The target is the hydrogenase maturation nickel metallochaperone HypA from Thermaceae.

Target sequence: MHELGLARSILEIAEAYARREGARAIREIGLRVGALSGVEKEALEFAFEAAKQGTLAQQARLAVQWVPLVAYCEACKKEFEVASPFGIALCPVCKKPTATLEQGLELGVDYLEVE

Starting minibinder: RYRIDLRNRPNNPISAEMQAELIEEMVRRSYRALGMPDVRIEVKERPSGDGPPFSLTVYSPDGELLVRLQ

In silico complex, binder last:
């Protein structure tokens, strides 16, 4: 399951940075996850709880910031959130379809909170 | 207790190759569910900058643009 591998990789990054800072423990890991990243949030959270045991992050929580799918209507010059990555984006004003997306592919460890 | 900001440092937990595979799999699964199993999906790593780390382009089998994220 790729969520377990991802959780382990997140912890490796977190521990490497925390150790370089001389931290004794990680209390929180801030992760940015986009709607089109291919990552299942709940599965990742479950995998994280298992993977963190025995690490500097054993007592840490994973703080996931979801990045929603946002489309852009050129005719109306407006951004709008798309409710599902699996649907066709229709502008709520002009009802025209749009292929243009502005965000949703994000994946990154944004911050750690440490002691 | 203090915060270490990683947004301007190497912070991607997986390789670019693996991330591209996850994106493509999700997109293909989505279009299969909509009855379009034969879409052409292009996922490319972008040069560093202020934009997203990958671009996504999806075409219909007839070559019509369905999705662009850059």

Every structure and binding outcome here is a computed prediction, with no affinity measurement behind it.

## Variant 1

With Arg1→Glu + Arg3→Lys + Leu56→His, predicted binding is reduced. Both arginines form salt bridges with target Glu113. Lys3 keeps only the packing, and Glu1 brings a negative charge close to that carboxylate, which probably repels it. His56 also gives up the contact with target Leu105, and the binder shifts.

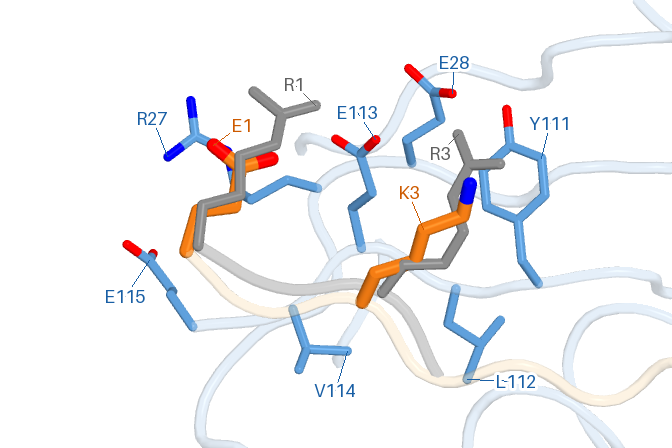
Arg1→Glu and Arg3→Lys near target Arg27, Tyr111 and Glu113, with old side chains gray, new ones orange and target residues blue. Throughout, dashed lines are the polar contacts of just the one model drawn; the description keeps to bonds found in a majority of the models.

## Variant 2

Leu6→Phe + Arg9→Gln + Val67→Leu is computed to be strongly unfavorable. In the parent sequence, binder Leu6 nestles against target Tyr17, Val109, Asp110 and Leu112, while Arg9 touches target Tyr17 and Val67 touches target Leu101. The variant has no reliable bound structure, so the cause cannot be traced.

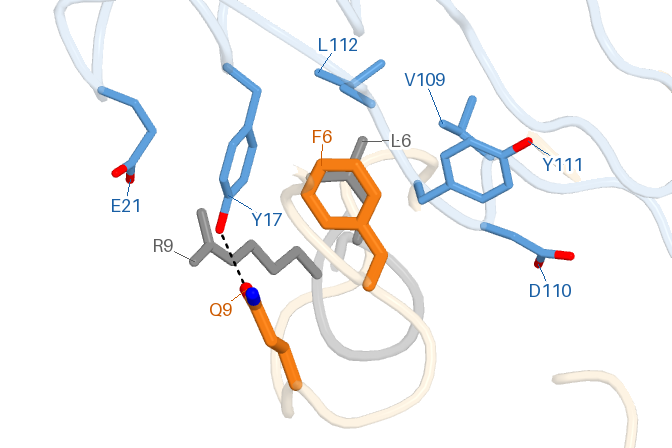
Leu6→Phe and Arg9→Gln beside target Tyr17, Glu21, Val109 and Leu112.

## Variant 3

Predicted binding drops with Arg7→Lys + Pro10→Trp + Asn12→Trp + Ile14→Tyr. The new aromatics in this binder loop find partners on the target: Trp10 at Glu106, Trp12 at Leu107, and Tyr14 at His2 and Leu6. These apparently fail to offset the losses, which include binder Pro10's backbone hydrogen bond to target Tyr17 and binder Arg3's salt bridge.

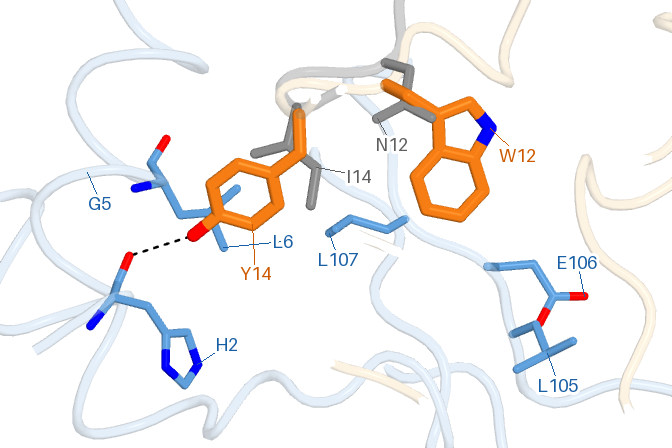
Ile14→Tyr and Asn12→Trp near target His2, Leu6 and Leu107.

## Variant 4

Ile4→Asn + Leu6→Phe + Ser30→Gly + Leu66→Ala sharply reduces predicted binding, leaving no dependable model of the complex. Binder Ile4 normally rests on target Glu21, Leu112 and Val114, and Ser30 on target Phe86. Asparagine removes hydrophobic surface and glycine can loosen a helix, but neither effect is isolated.

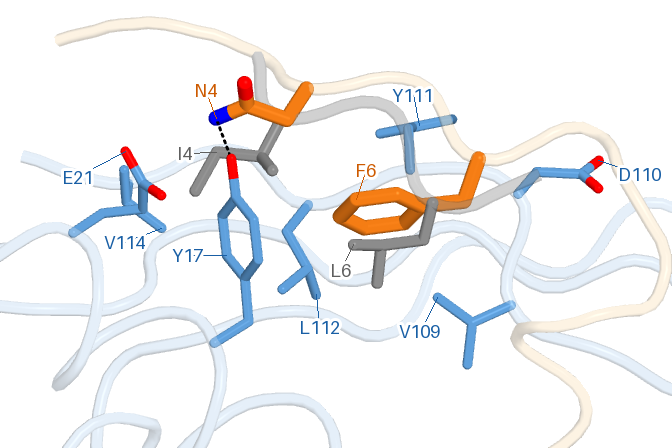
Leu6→Phe and Ile4→Asn near target Tyr17, Leu112 and Val114.

## Variant 5

Arg1→Tyr + Leu6→Phe + Arg7→Gln is computed to be unfavorable. Binder Phe6 keeps the leucine's contacts and adds target Tyr111, so the ring can fit. The cost may lie elsewhere: binder positions 1 and 3 both lose their salt bridges to target Glu113, and Gln7 only grazes target Asp110.

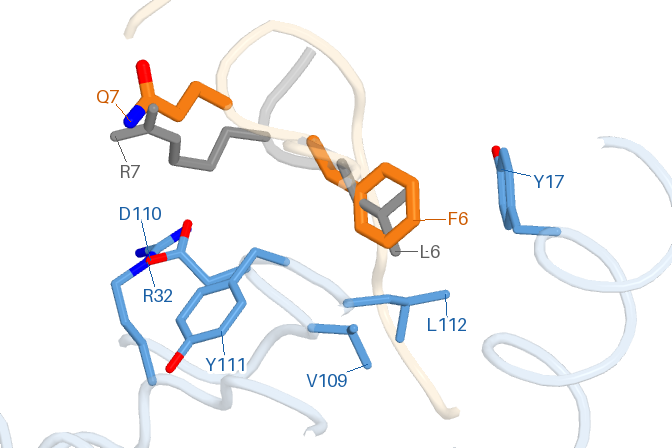
Leu6→Phe and Arg7→Gln beside target Tyr17, Asp110 and Tyr111.

## Variant 6

Asp5→Ala + Arg7→Gly + Arg9→Asp + Pro13→Ile leaves predicted binding essentially unchanged. Binder Ile13 abandons the proline's seat on target Leu6, Ser9, Ile10 and Leu107. New hydrogen bonds may compensate, from binder Asp9 to target Tyr17 and from binder Asn12 to the backbone of target Val109.

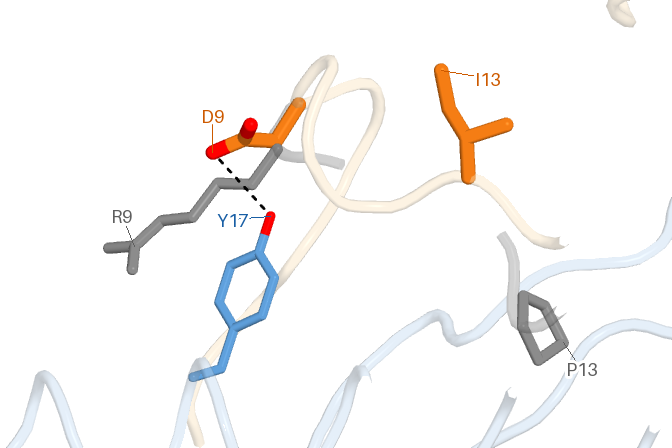
Pro13→Ile and Arg9→Asp with target Tyr17, the old binder laid onto the new pose.

## Variant 7

For Arg3→Phe + Ile4→Glu + Pro13→Met + Leu69→Gln, predicted binding falls steeply. No trustworthy bound structure emerges. Plausibly, binder Glu4 is repelled by target Glu21, and Phe3 cannot pair with target Glu113. Gln69 also replaces a leucine that lies across target Leu101, Glu102, Gln103 and Leu105.

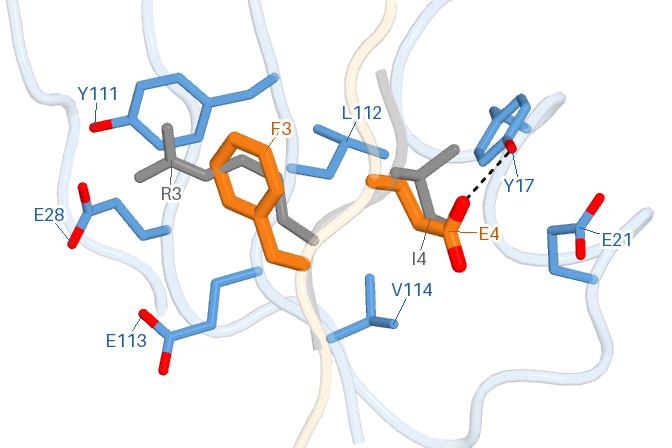
Ile4→Glu and Arg3→Phe near target Glu21, Leu112 and Glu113.

## Variant 8

Arg3→Ile + Ile4→Leu + Ile23→Leu + Val67→Pro reduces predicted binding. Binder Leu4 preserves the isoleucine's contacts, whereas Ile3 loses the salt bridge. The binder shifts, Pro67 leaves target Leu101, and neighboring Arg68 loses its backbone hydrogen bond to target Ala99. Proline probably distorts this last binder strand.

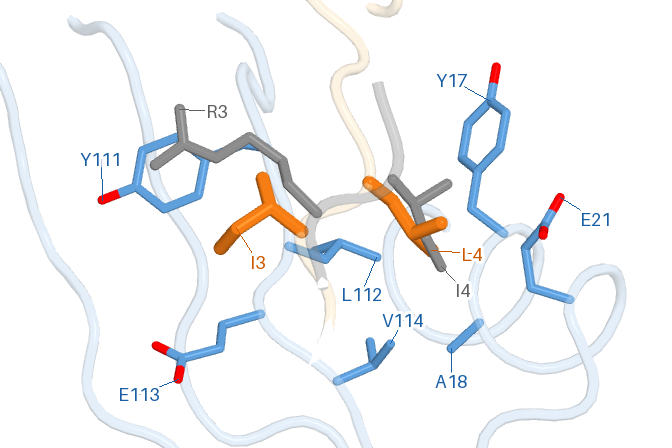
Ile4→Leu and Arg3→Ile beside target Glu21, Tyr111, Leu112 and Glu113.

## Variant 9

Arg1→Lys + Ile4→Ala + Leu69→Pro is computed to be highly unfavorable. Binder Ala4 retains the backbone hydrogen bond to target Leu112 but no longer packs against it or target Val114. Lys1 loses its salt bridge and Pro69 has no lasting partner. Both ends of the binder seem loosened, and it moves on the target.

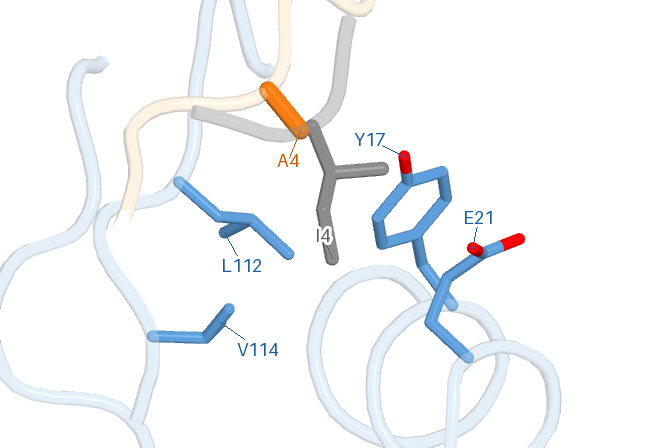
Ile4→Ala near target Tyr17, Glu21, Leu112 and Val114.

## Variant 10

Predicted binding is greatly reduced by Leu6→His + Leu56→Phe + Leu66→Val + Val67→Leu. With no convincing complex, any explanation is tentative. Binder His6 puts a polar ring where leucine met target Val109 and Leu112, while Phe56 adds bulk where leucine met target Leu105.

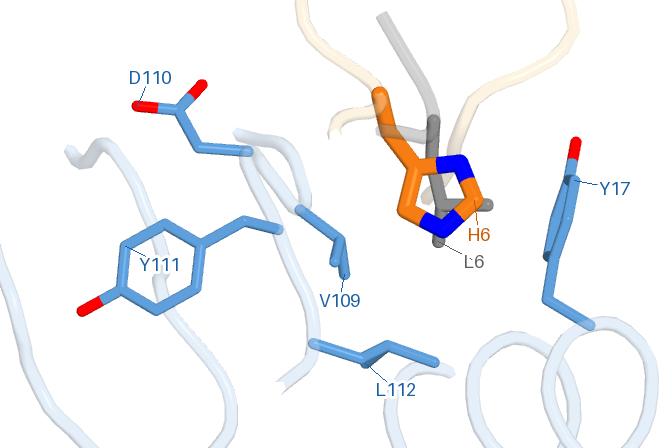
Leu6→His beside target Tyr17, Val109 and Leu112.

## Variant 11

With Ile4→Gln + Arg7→Asp + Phe54→Leu, predicted binding stays about the same. Binder Gln4 keeps its backbone hydrogen bond to target Leu112 but packs only against target Glu21, and binder Arg3 loses its salt bridge. The contacts do not explain this tolerance, which suggests that neither Ile4 nor that bridge is indispensable.

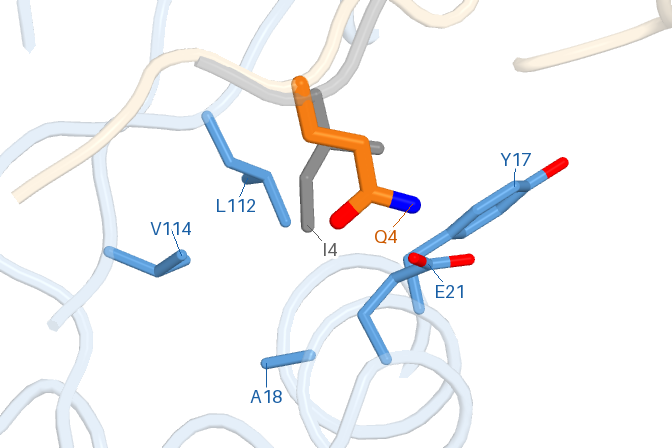
Ile4→Gln near target Glu21, Leu112 and Val114.

## Variant 12

Arg3→Val + Arg7→Ala + Pro13→Tyr lowers predicted binding. Binder Tyr13 lies along target Glu106, Leu107 and Gly108, away from the helix the proline touched. Val3 cannot form a salt bridge, and binder Asn11 loses its hydrogen bonds to target Val109. A new backbone bond from Ala7 to target Asp110 seems insufficient to compensate.

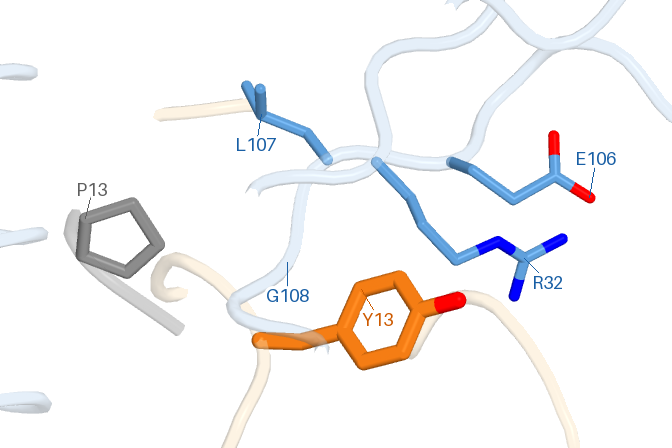
Pro13→Tyr near target Glu106, Leu107 and Gly108, the old binder laid onto the new pose.

## Variant 13

Tyr2→Leu + Phe54→Pro + Val67→Met + Arg68→Lys is computed to be favorable and becomes the parent sequence. Binder Leu2 and Lys68 preserve the backbone pairing with the target, and Pro54 stays peripheral. Met67 keeps the valine's contact with target Leu101 and also reaches target Phe86 and Gly87. That long, flexible nonpolar side chain is a plausible source of the gain, though it is not tested alone.

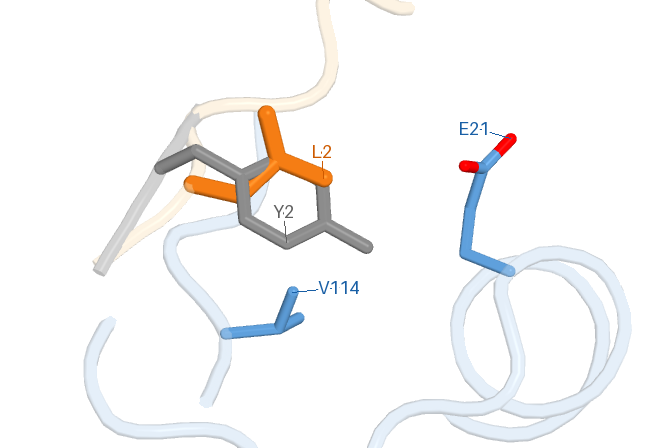
Tyr2→Leu beside target Glu21 and Val114.

## Variant 14

Leu2→Val + Asn11→Asp + Arg29→Val + Leu65→Phe cuts predicted binding severely, and no credible complex is found. In the parent sequence, binder Asn11 hydrogen-bonds to the backbone of target Val109 through both main chain and side chain. Aspartate lacks the side-chain donor, and Val29 cannot keep the arginine's salt bridge to target Glu40. Either may contribute.

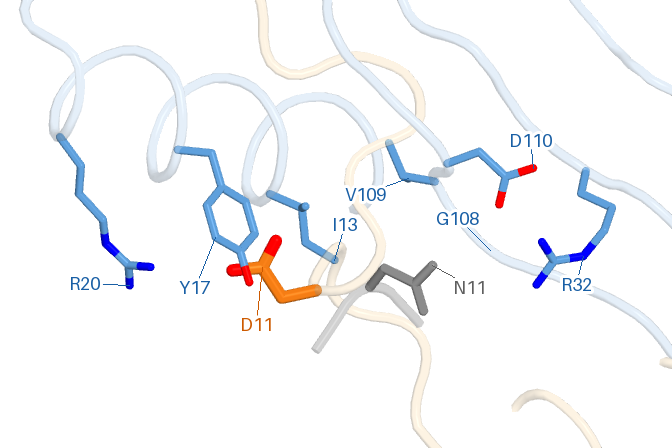
Asn11→Asp near target Tyr17, Val109 and Asp110, the variant laid onto the earlier design's pose.

## Variant 15

Asp5→Glu + Pro10→Phe + Asn12→His + Leu69→Glu is computed to be very unfavorable. Binder Glu69 trades the leucine's broad packing for a hydrogen bond to target Thr100, and Glu5 approaches the like charge of target Asp110. The binder shifts and its Asn11 loses backbone pairing with target Val109. Acidic side chains appear poorly suited to these two spots.

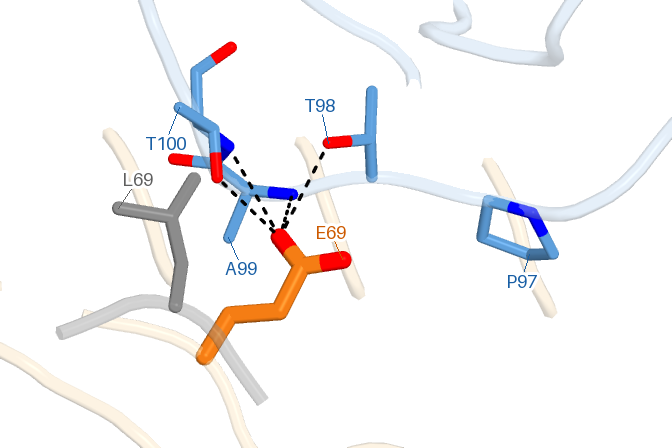
Leu69→Glu near target Ala99 and Thr100, the old binder laid onto the new pose.

## Variant 16

Predicted binding is improved by Leu2→Arg + Met26→Thr + Leu69→His, and this variant becomes the parent sequence. Binder Arg2 keeps the pairing with target Val114 and adds a salt bridge and a hydrogen bond to target Glu21, which binder Arg9 now also pairs with. Thr26 still rests on target Leu36 and Gly38, and His69 retains most of the leucine's contacts. The charge pairs probably help, although the substitutions are not separated, and the gain comes despite binder Arg29 losing its salt bridge.

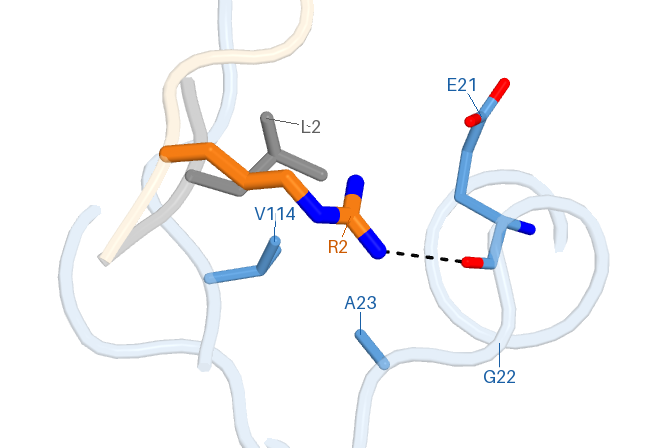
Leu2→Arg beside target Glu21, Gly22, Ala23 and Val114.

## Variant 17

Arg1→Gln + Asn11→His + Pro53→Ala weakens predicted binding. Binder His11 keeps its main-chain bond to target Val109, but its side chain turns to target Ile13 and Tyr17. Gln1 loses the salt bridge to target Glu113, Ala53 leaves target Leu105 and Glu106, and binder Arg9 releases target Glu21. The losses probably add up.

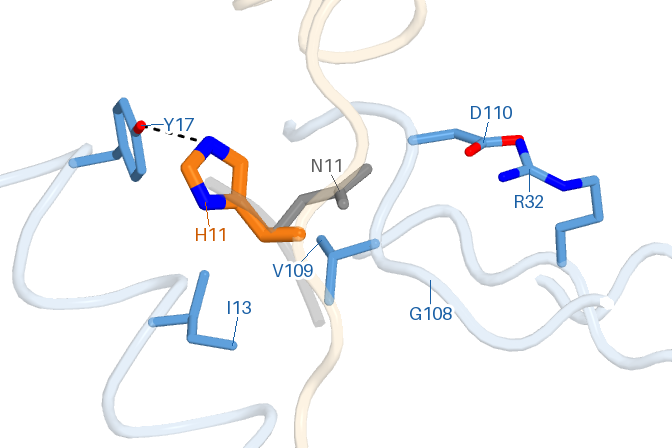
Asn11→His near target Ile13, Tyr17 and Val109.

## Variant 18

Asn12→Ser + Tyr31→Trp + Asp50→Glu makes little difference to predicted binding, so the parent sequence stays. Binder Trp31 exchanges the tyrosine's hydrogen bond to the backbone of target Gly87 for extra packing on target Ile88, apparently an even trade. Binder positions 12 and 50 have little or no target contact either way.

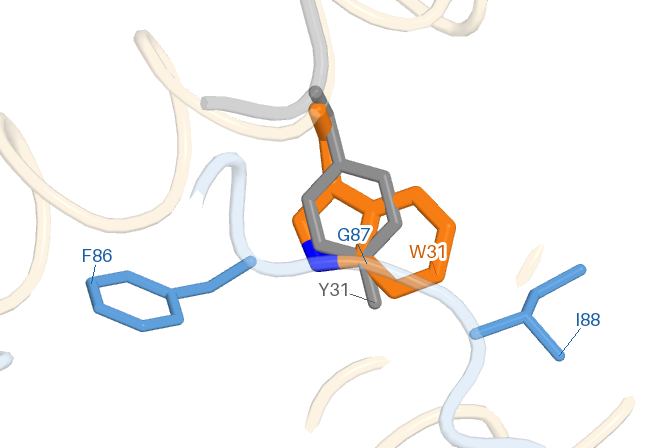
Tyr31→Trp beside target Phe86, Gly87 and Ile88.

## Variant 19

Arg1→Lys + Ile4→Val + Asn11→Met + Lys68→Val is computed to be unfavorable. The backbone pairing survives, so side chains are the likelier cause. Binder Val4 no longer packs on target Leu112 and Val114, Met11 lacks the asparagine's side-chain hydrogen bond, and binder positions 1 and 9 lose their salt bridges.

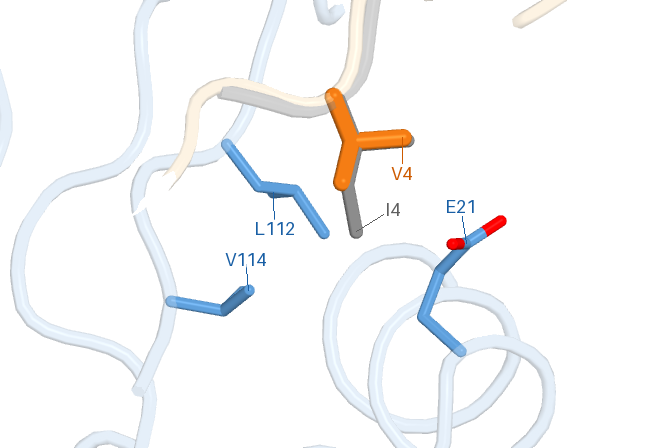
Ile4→Val near target Glu21, Leu112 and Val114.

## The resulting design

Variant 16 is the best overall, with a confidently modelled interface and predicted binding much improved over the start. It carries Tyr2→Arg (by way of leucine) + Met26→Thr + Phe54→Pro + Val67→Met + Arg68→Lys + Leu69→His.

Final sequence: RRRIDLRNRPNNPISAEMQAELIEETVRRSYRALGMPDVRIEVKERPSGDGPPPSLTVYSPDGELLMKHQ

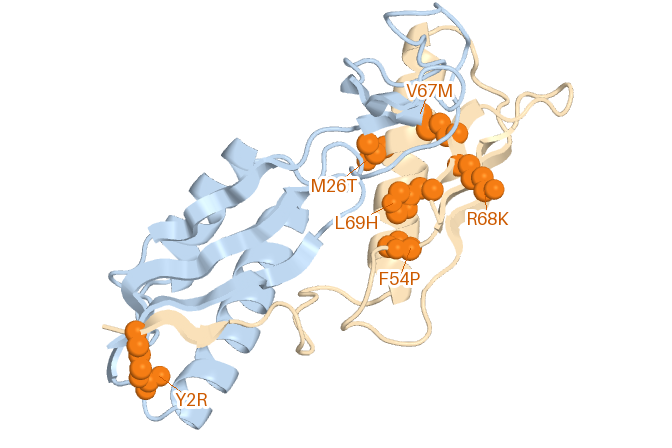
The whole final complex, with the target pale blue, the binder pale orange and side chains that differ from the start as orange spheres.

## What the target wants

The predictions favor a binder that pairs backbones with the target at both ends. Binder positions 2, 4, 6 and 11 bond to target Val114, Leu112, Asp110 and Val109, while position 68 bonds to target Ala99 and Leu101. Because substitutions always come in groups, side-chain preferences are inferences.

Near the N-terminus, the favored pattern is arginine at binder positions 1 and 3 for target Glu113, and at 2 and 9 for target Glu21. Ile4 and Leu6 supply nonpolar packing around target Leu112, although glutamine at 4 is tolerated in one combination. Asn11 offers a side-chain hydrogen bond to the target backbone. Every variant replacing binder Arg1, Arg3, Leu6 or Asn11 has reduced predicted binding, whereas positions 7 and 12 seem more permissive.

Farther along, the binder's helix covers target Leu36, Gly38, Phe86 and Gly87, with tyrosine or tryptophan acceptable at binder position 31. The predictions favor methionine at 67, spanning target Phe86 and Leu101, and leucine or histidine at 69, lying on target Leu101 and Leu105. They argue against proline at 67 or 69, glutamate at 1, 4, 5 or 69, and bulky aromatics in the binder loop from 10 to 14.